Mutating a helical minibinder against a ribonuclease HI family protein

The target is a ribonuclease HI family protein from a Deltaproteobacteria bacterium. Its sequence, possibly one domain of the protein, is: MDKEQARRLLRGAAQQLGAAEPKQRPTARVTSPGEARRVRVFTDGAARGNPGLAGAGAVILDEKGRVLARLGRFLGKQTNNVAEYQGLLLGLRRARQMGAREVEVRADSQLLIRQLQGKYAVKNEVLKRLHEEALALLRSFERYELTHIPREQNTLADEMSNRAIDEQMTDA

The site spans a helix near the target's N terminus, a cluster of acidic residues and the surrounding loops. The binder has 78 residues and meets it with two helices.

Starting binder: SEEDKIIKRLLEQIASYEKQLKDLDKEFAAQMKKVEKLGKSPESKDISESIVENYEDALNALKNKIYKNKKALKLILQ

Structure prediction before any mutation:
């Protein structure tokens, strides 16, 4: 059945992260925000063109896989790389505000992860500033880890980055 | 039905774009590994930057095509 196949596709990786469809709507009072010492931060960026209208997305989980925050921010016109860094910063700033001491970053951008590891150069002054800010913020935690993950494990952050754009453009 | 034909087309396109993304990721990793074996030089840096630029443009284009098809599916299935 093509309809059932389409529904499975749209539900797929979001349910693998333990974030069921009803949990996409924030009920901040139900989760235990601000008390998690160690969090996992999933980040993504979206751009409709390179450059194009862009959005940052992030999702923060505790160690048990509970969603602590779903974040999105419209960025205006930006490159894809800028959007990816803004998604990272969005998630890291919230993790720090929540009082996390340790952070595990998950991103599906191999380029972002390798740039943060110092393996690939950062091209321009805007990206250099964001890269420096990201490193400073990462180093402010007691411990951090950077992990490149498959796209299907990053569906919620991807949805948040696209939603950030859509709520500013398509439906307005 | 017309709706079923549209759903089938959207699903086939998503599968094709996801395959192209997987192939693109494999090619990118292979190209960067070959360049890393050349060591650090002005020439290898220029090659690396070109590979990255082409990868980012292709990646962004494919991700946007998948997004558009998924958005269309969501509207049909409401």
């Amino acid at each position: 059945m093509d309809k059932e196949q389409a529904r499975r596709l749209l539900r797929g990786a979001a349910q693998q992260l333990g974030a069921a469809e009803p949990k996409q709507r924030p009920t901040a009072r139900v989760t235990s925000p601000g008390e998690a010492r160690r969090v996992r931060v999933f980040t993504d960026g979206a751009a409709r063109g390179n450059p194009g209208l862009a959005g940052a997305g992030a999702v923060i989980l505790d160690e048990k896989g509970r969603v602590l925050a779903r974040l999105g921010r419209f960025l205006g016109k930006q490159t894809n790389n800028v959007a990816e860094y803004q998604g990272l910063l969005l998630g890291l700033r919230r993790a720090r505000q929540m009082g996390a001491r340790e952070v595990e970053v998950r991103a599906d951008s191999q380029l972002l992860i390798r740039q943060l590891q110092g393996k690939y150069a950062v091209k321009n002054e805007v990206l250099k500033r964001l890269h420096e800010e990201a490193l400073a913020l990462l180093r402010s935690f007691e411990r951090y880890e950077l992990t490149h993950i498959p796209r299907e494990q990053n569906t919620l952050a991807d949805e948040m980055s696209n939603r950030a754009i859509d709520e500013q453009m398509t439906d307005a | 039905s017309e709706e079923d034909k549209i759903i089938k087309r959207l699903l086939e396109q998503i599968a094709s774009y996801e395959k192209q993304l997987k192939d693109l990721d494999k090619e990118f990793a292979a190209q960067m590994k070959k360049v890393e074996k050349l060591g650090k030089s002005p020439e290898s840096k220029d090659i690396s930057e070109s590979i990255v630029e082409n990868y980012e443009d292709a990646l962004n284009a494919l991700k946007n095509k998948i997004y558009k098809n998924k958005k269309a599916l969501k509207l049909i299935l409401q």

All structures and binding effects described here are computed predictions, not measurements. Each step mutates the template, meaning the best binder so far.

1. Binder Phe28 in helix 1 rests against target Gln110 and Tyr120, and binder Val52 in helix 2 against target Leu111. Is binding better after F28Y and V52I, or not? Prediction: Better, yes, and both mutations enter the template. Tyr28 hydrogen-bonds to target Gln110, while Ile52 reaches target Gln110, Leu111, Arg114 and Tyr120. The added hydroxyl or the fuller packing could be responsible.

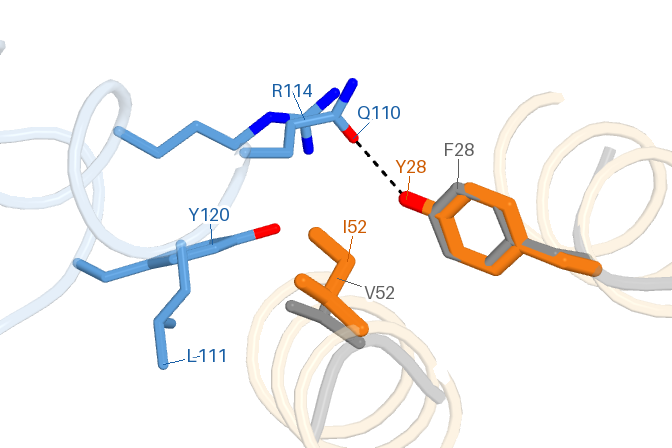
V52I and F28Y (old side chains gray, overlaid on the new pose; new ones orange) beside target Gln110, Leu111, Arg114 and Tyr120 (blue). Dashes in these pictures mark polar contacts in a single prediction; the description keeps to bonds found in a majority of the models.

2. Binder Leu21 lies against target Arg151, Tyr28 bonds to target Gln110, Met32 grazes target Arg114, and Leu77 covers target Lys3, Ala6 and Arg7. Do L21A, Y28D, M32I and L77V help or hurt? Prediction: They hurt, so the template stays. Ile32 gains target Gln110 and Val77's backbone bonds to target Arg7, but Ala21 and Asp28 hardly reach their partners, and Val77 leaves target Ala6. Shorter side chains probably give up too much packing.

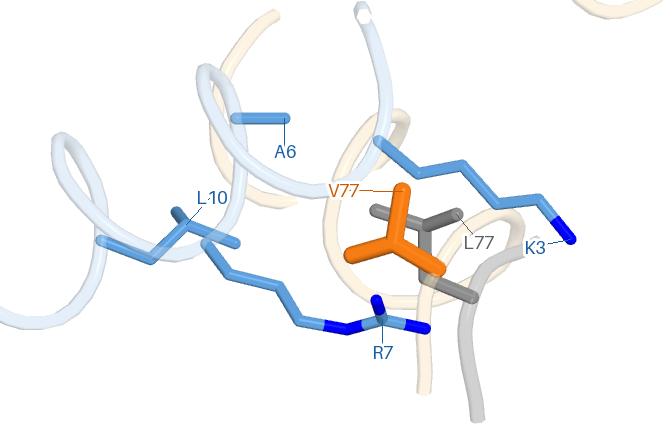
L77V beside target Lys3, Ala6, Arg7 and Leu10.

3. Binder Asp25 pairs with target Arg151, and Glu49 leans on target Tyr120. Binder Tyr28 and Asp57 hydrogen-bond to target Gln110 and Asn50, respectively. How do D25M, Y28T, E49T and D57Q alter the interaction? Prediction: It is greatly diminished, and none is kept. Thr49 bonds to the backbone of target Ala121, which seemingly cannot repay the salt bridge and hydrogen bonds lost at the other positions.

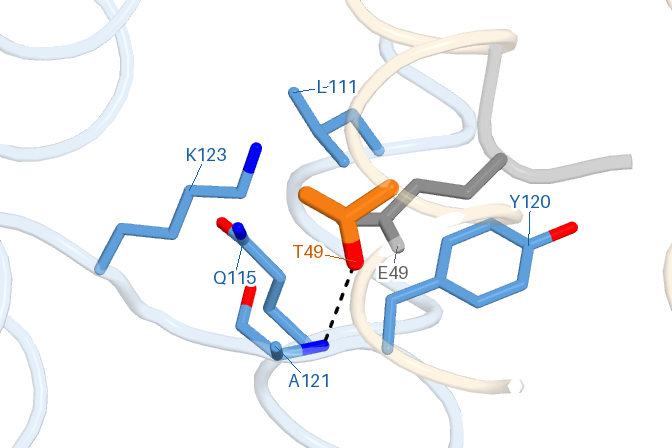
E49T beside target Tyr120, Ala121 and Lys123.

4. In helix 2, binder Lys45 bonds to the backbone of target Lys119 and touches target Tyr120, while Lys74 meets target Leu10. Would K45E and K74R likely compromise the binder's hold? Prediction: Unlikely; it would probably tighten, and both join the template. Glu45 only skims those partners, and Arg74 keeps target Leu10. The contacts do not explain the gain, though an acid may suit this lysine-bearing target loop.

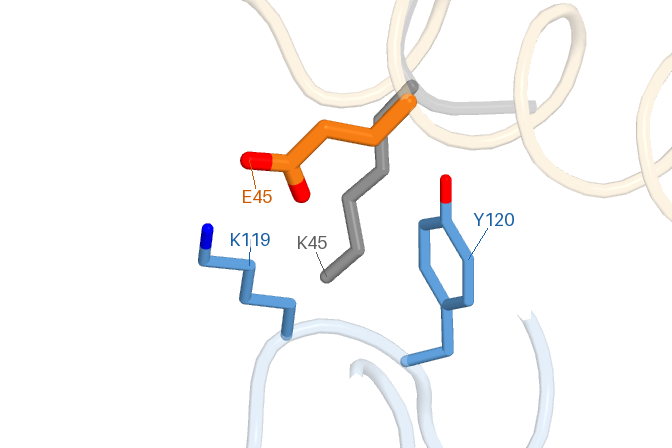
K45E beside target Lys119 and Tyr120.

5. Binder Ile52 sits on the patch around target Leu111, Leu59 on target Arg151, and Leu77 on target Lys3, Ala6 and Arg7. Binder Asn64 bonds to target Ala47's backbone and touches target Arg48. Is binding better after I52A, L59K, N64E and L77I? Prediction: No, it is far worse, and the template stands. Lys59 bonds to target Asp108's backbone and Ile77 trades target Lys3 for Leu10. Ala52 loses target Gln110 and Arg114, and Glu64 loses the backbone bond; either loss may contribute.

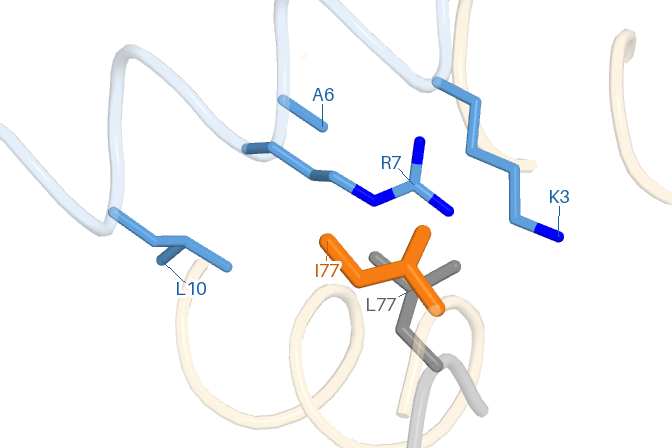
L77I beside target Lys3, Ala6, Arg7 and Leu10.

6. Binder Tyr28 now only brushes target Gln110, and Glu56 bonds to target Ser109 and the adjoining backbone. Binder Leu59 touches target Arg151, and Lys70 target Leu9 and Leu10. Do Y28F, E56S, L59R and K70E help or hurt? Prediction: They help, and all enter the template. The pose shifts, with Arg59 forming salt bridges to target Glu84 and Asp108, and Glu70 to target Arg151. Phe28 nestles against target Gln110, Leu111 and Tyr120, while Ser56 bonds to target Asn80 and Asn81. Better charge matching is a plausible cause, although no mutation is isolated.

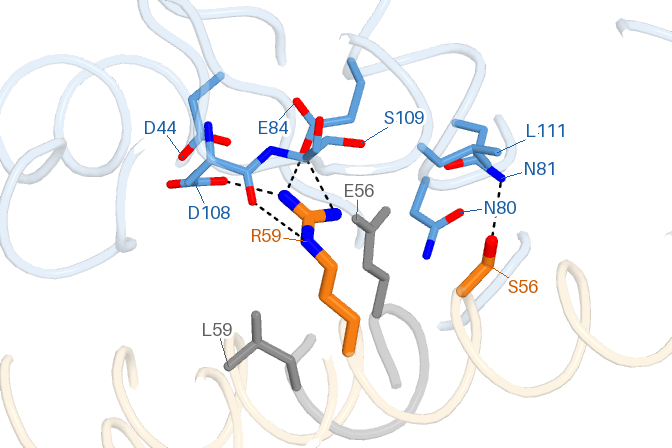
E56S and L59R beside target Asn80, Asn81, Glu84, Asp108 and Ser109.

7. Binder Met32 touches target Tyr120, and Lys63 forms salt bridges with target Asp44, Glu84, Asp108 and Asp158. How do M32A and K63R alter the interaction? Prediction: It is diminished, so both are dropped. Ala32 still meets target Tyr120. Arg63 bonds to target Gly45's backbone, but loses target Glu84 and lies near the positive target Arg151. Lysine's compact charged tip may fit this cluster better, though the smaller residue 32 could also matter.

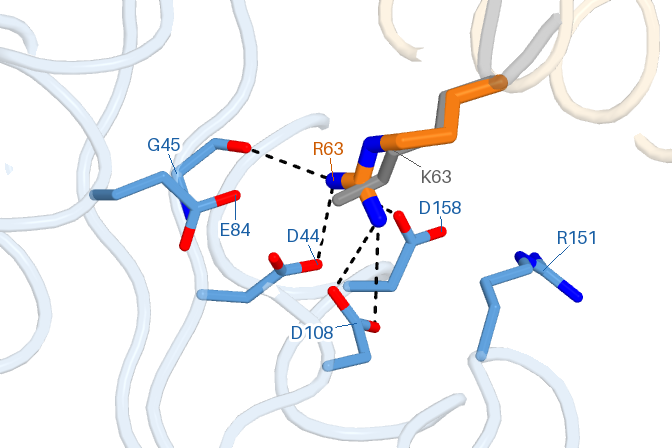
K63R among target Asp44, Glu84, Asp108, Arg151 and Asp158.

8. Early in helix 1, binder Ile7 contacts target Asp2 and Lys3, and Leu11 target Gln5, Ala6 and Leu9. Would I7L and L11W likely compromise the hold? Prediction: Unlikely; it probably stays about the same, and neither is adopted. Leu7 keeps the same partners, while Trp11 lies on target Met1, Leu9 and Leu10. Nearby gains and losses appear to cancel.

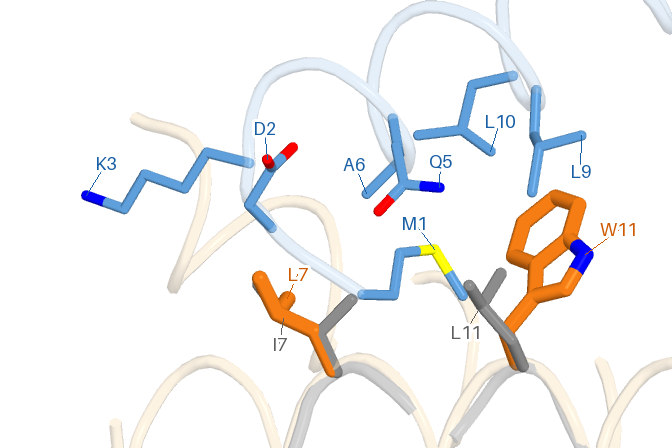
L11W and I7L beside target Met1, Asp2, Lys3, Leu9 and Leu10.

9. Binder Met32 rests on target Tyr120, and Arg59 pairs with target Glu84 and Asp108. Is binding better after M32V and R59K, or not? Prediction: Not. It is worse, and the template stays. Val32 retains target Tyr120. Lys59 still bonds to target Asp108's backbone but loses the salt bridges, suggesting that arginine's reach matters here. An effect of Val32 cannot be excluded.

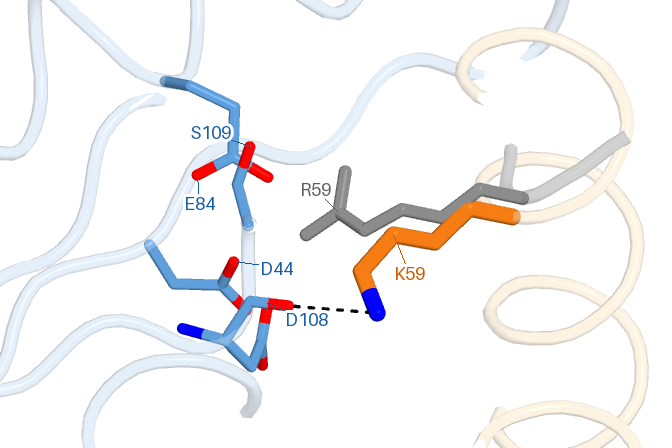
R59K beside target Asp44, Glu84, Asp108 and Ser109.

10. Binder Asp4 grazes target Asp2 and Lys3, while Glu18 pairs with target Arg151 and touches target Glu152. Do D4Q and E18D help or hurt? Prediction: Neither, so the template is retained. Gln4 scarcely reaches target Met1. Asp18 loses packing but keeps the salt bridge, which may be enough.

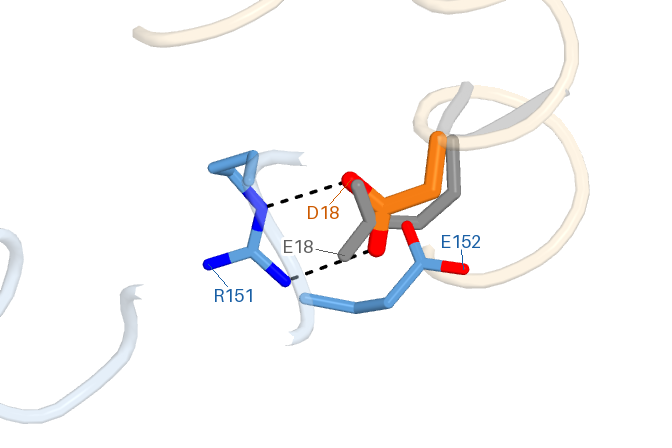
E18D beside target Arg151 and Glu152.

11. Binder Asn64 bonds to target Ala47's backbone, and Ile66 lies against target Arg151. How do N64F and I66V alter the interaction? Prediction: They leave it essentially unaltered and are not kept. Val66 still meets target Arg151, and Phe64 settles on target Arg48, perhaps offsetting the lost hydrogen bond.

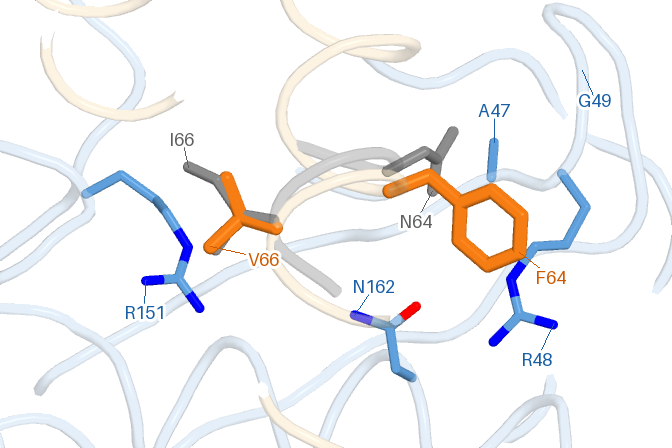
N64F and I66V beside target Ala47, Arg48 and Arg151.

12. Binder Ala29 hardly reaches target Gln110 and Tyr120, and Glu49 lies along target Lys123. Would A29L and E49M likely compromise the hold? Prediction: Unlikely; it probably changes little, and the template stands. Met49 keeps target Lys123. Leu29 gains contact with target Gln110, but binder Asp25 stops hydrogen-bonding to that residue, possibly an even trade.

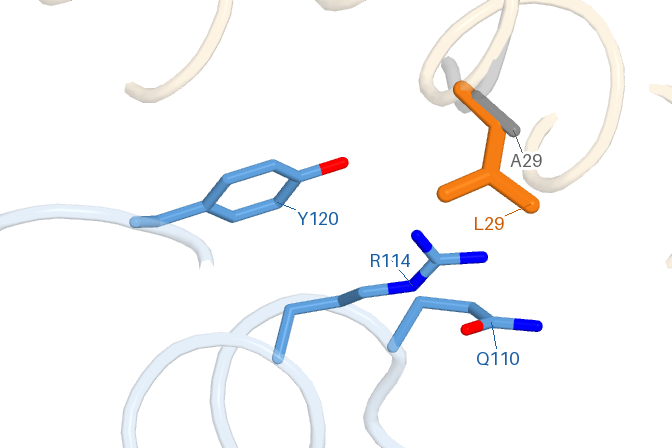
A29L beside target Gln110, Arg114 and Tyr120.

13. Binder Ile7 touches target Asp2 and Lys3, and Glu49 target Lys123. Binder Tyr67 rests on target Arg48 and Asn162 and bonds to target Asp166, while Glu70 meets target Leu10 and Arg151. Is binding better after I7V, E49Q, Y67R and E70I? Prediction: Not better; about unchanged, and none is adopted. Val7 and Gln49 keep their partners, and Ile70 meets target Leu9. Arg67 pairs with target Asp44 and Asp158, but binder Lys63 loses the latter and position 70 loses its salt bridge, so charge pairs seem merely redistributed.

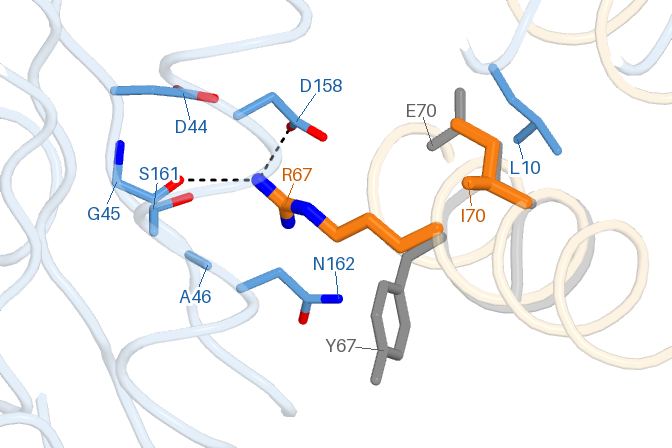
Y67R and E70I beside target Leu10, Asp44, Asp158 and Asn162.

14. Binder Leu11 covers target Gln5, Ala6 and Leu9, and Asn64 bonds to target Ala47's backbone. Do L11I and N64I help or hurt? Prediction: Neither, and the template stays. Ile11 keeps the same contacts, and Ile64 leans on target Arg48. Packing again appears able to replace this hydrogen bond.

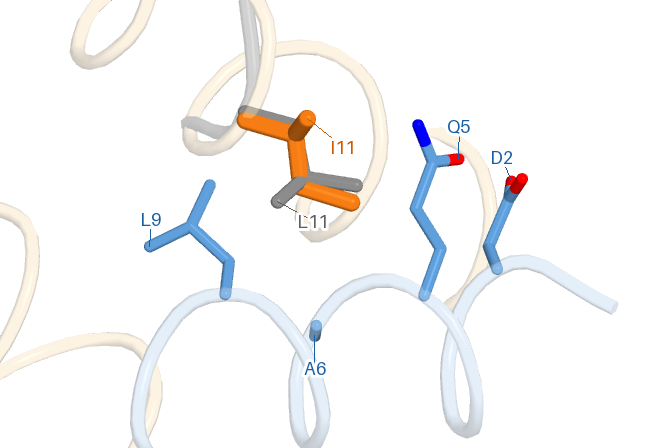
L11I beside target Asp2, Gln5, Ala6 and Leu9.

15. Binder Lys8 brushes target Asp2, and Arg74 touches target Leu10. Binder Phe28 contacts target Gln110, Leu111 and Tyr120, sharing Leu111 with binder Ile52. How do K8N, F28Y, I52L and R74I alter the interaction? Prediction: It is greatly diminished, and all are discarded. The binder cannot be placed reliably, so contacts offer no explanation. Tyr28 is part of a gain in step 1, which cautions against blaming it alone.

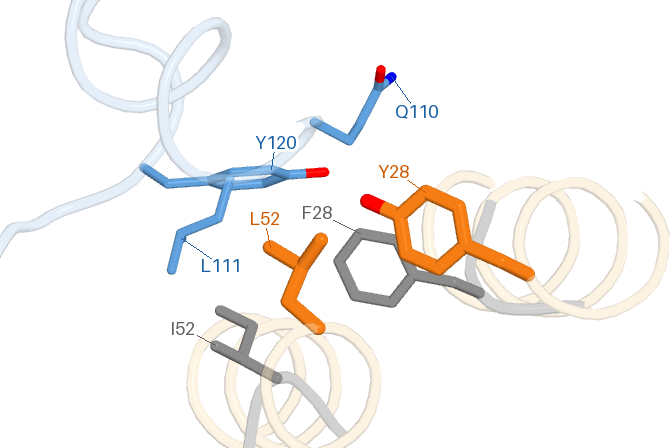
F28Y and I52L with target Gln110, Leu111 and Tyr120.

16. Binder Leu11 and Leu73 lie on the target's N-terminal helix, Lys22 pairs with target Glu152, and Tyr67 contacts target Arg48, Asn162 and Asp166. Would L11T, K22R, Y67D and L73M likely compromise the hold? Prediction: Unlikely; it probably stays much the same, and none is kept. Arg22 and Met73 preserve their partners, and Thr11 meets target Met1 and Leu9. Asp67 forms a salt bridge with target Arg48, perhaps compensating for the lost ring.

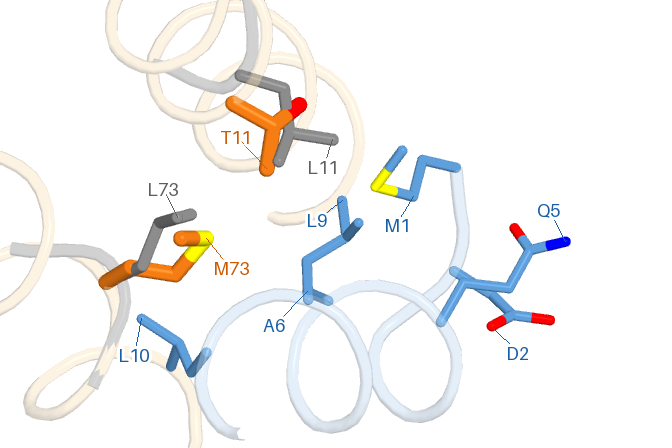
L11T and L73M beside target Met1, Ala6, Leu9 and Leu10.

The best design is the template from step 6, predicted to bind far better than the start, with a confidently modelled interface. It carries K45E, V52I, E56S, L59R, K70E and K74R, with position 28 back to phenylalanine.

Final binder: SEEDKIIKRLLEQIASYEKQLKDLDKEFAAQMKKVEKLGKSPESEDISESIIENYSDARNALKNKIYKNEKALRLILQ

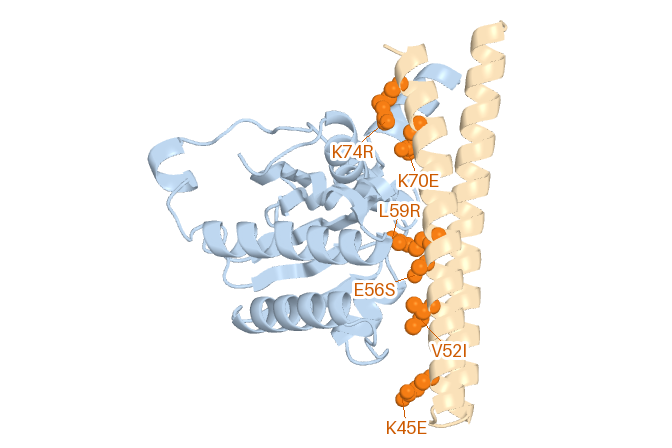
The final complex, with the target pale blue, the binder pale orange and side chains that differ from the start as orange spheres.

What does this target want from a binder? The predictions favor positive side chains facing its acidic cluster of Asp44, Glu84, Asp108 and Asp158, with arginine at binder position 59 and lysine at 63. Around these, they favor acids at 18 and 70 for target Arg151 and at 45 for target Lys123, plus hydrogen bonding from binder Asp25, Ser56, Asp57 and Asn60. Hydrophobic binder Phe28, Met32 and Ile52 cover the patch around target Leu111 and Tyr120, while binder Leu11, Leu73 and Leu77 cover the target's N-terminal helix.

Binder positions 7, 11, 64 and 67 accept varied side chains with little predicted change. The predictions disfavor combinations that swap lysine and arginine at 59 or 63, shrink residues 28, 32 or 52, or join K8N, F28Y, I52L and R74I. Because every step changes several residues, each single-position preference remains an inference.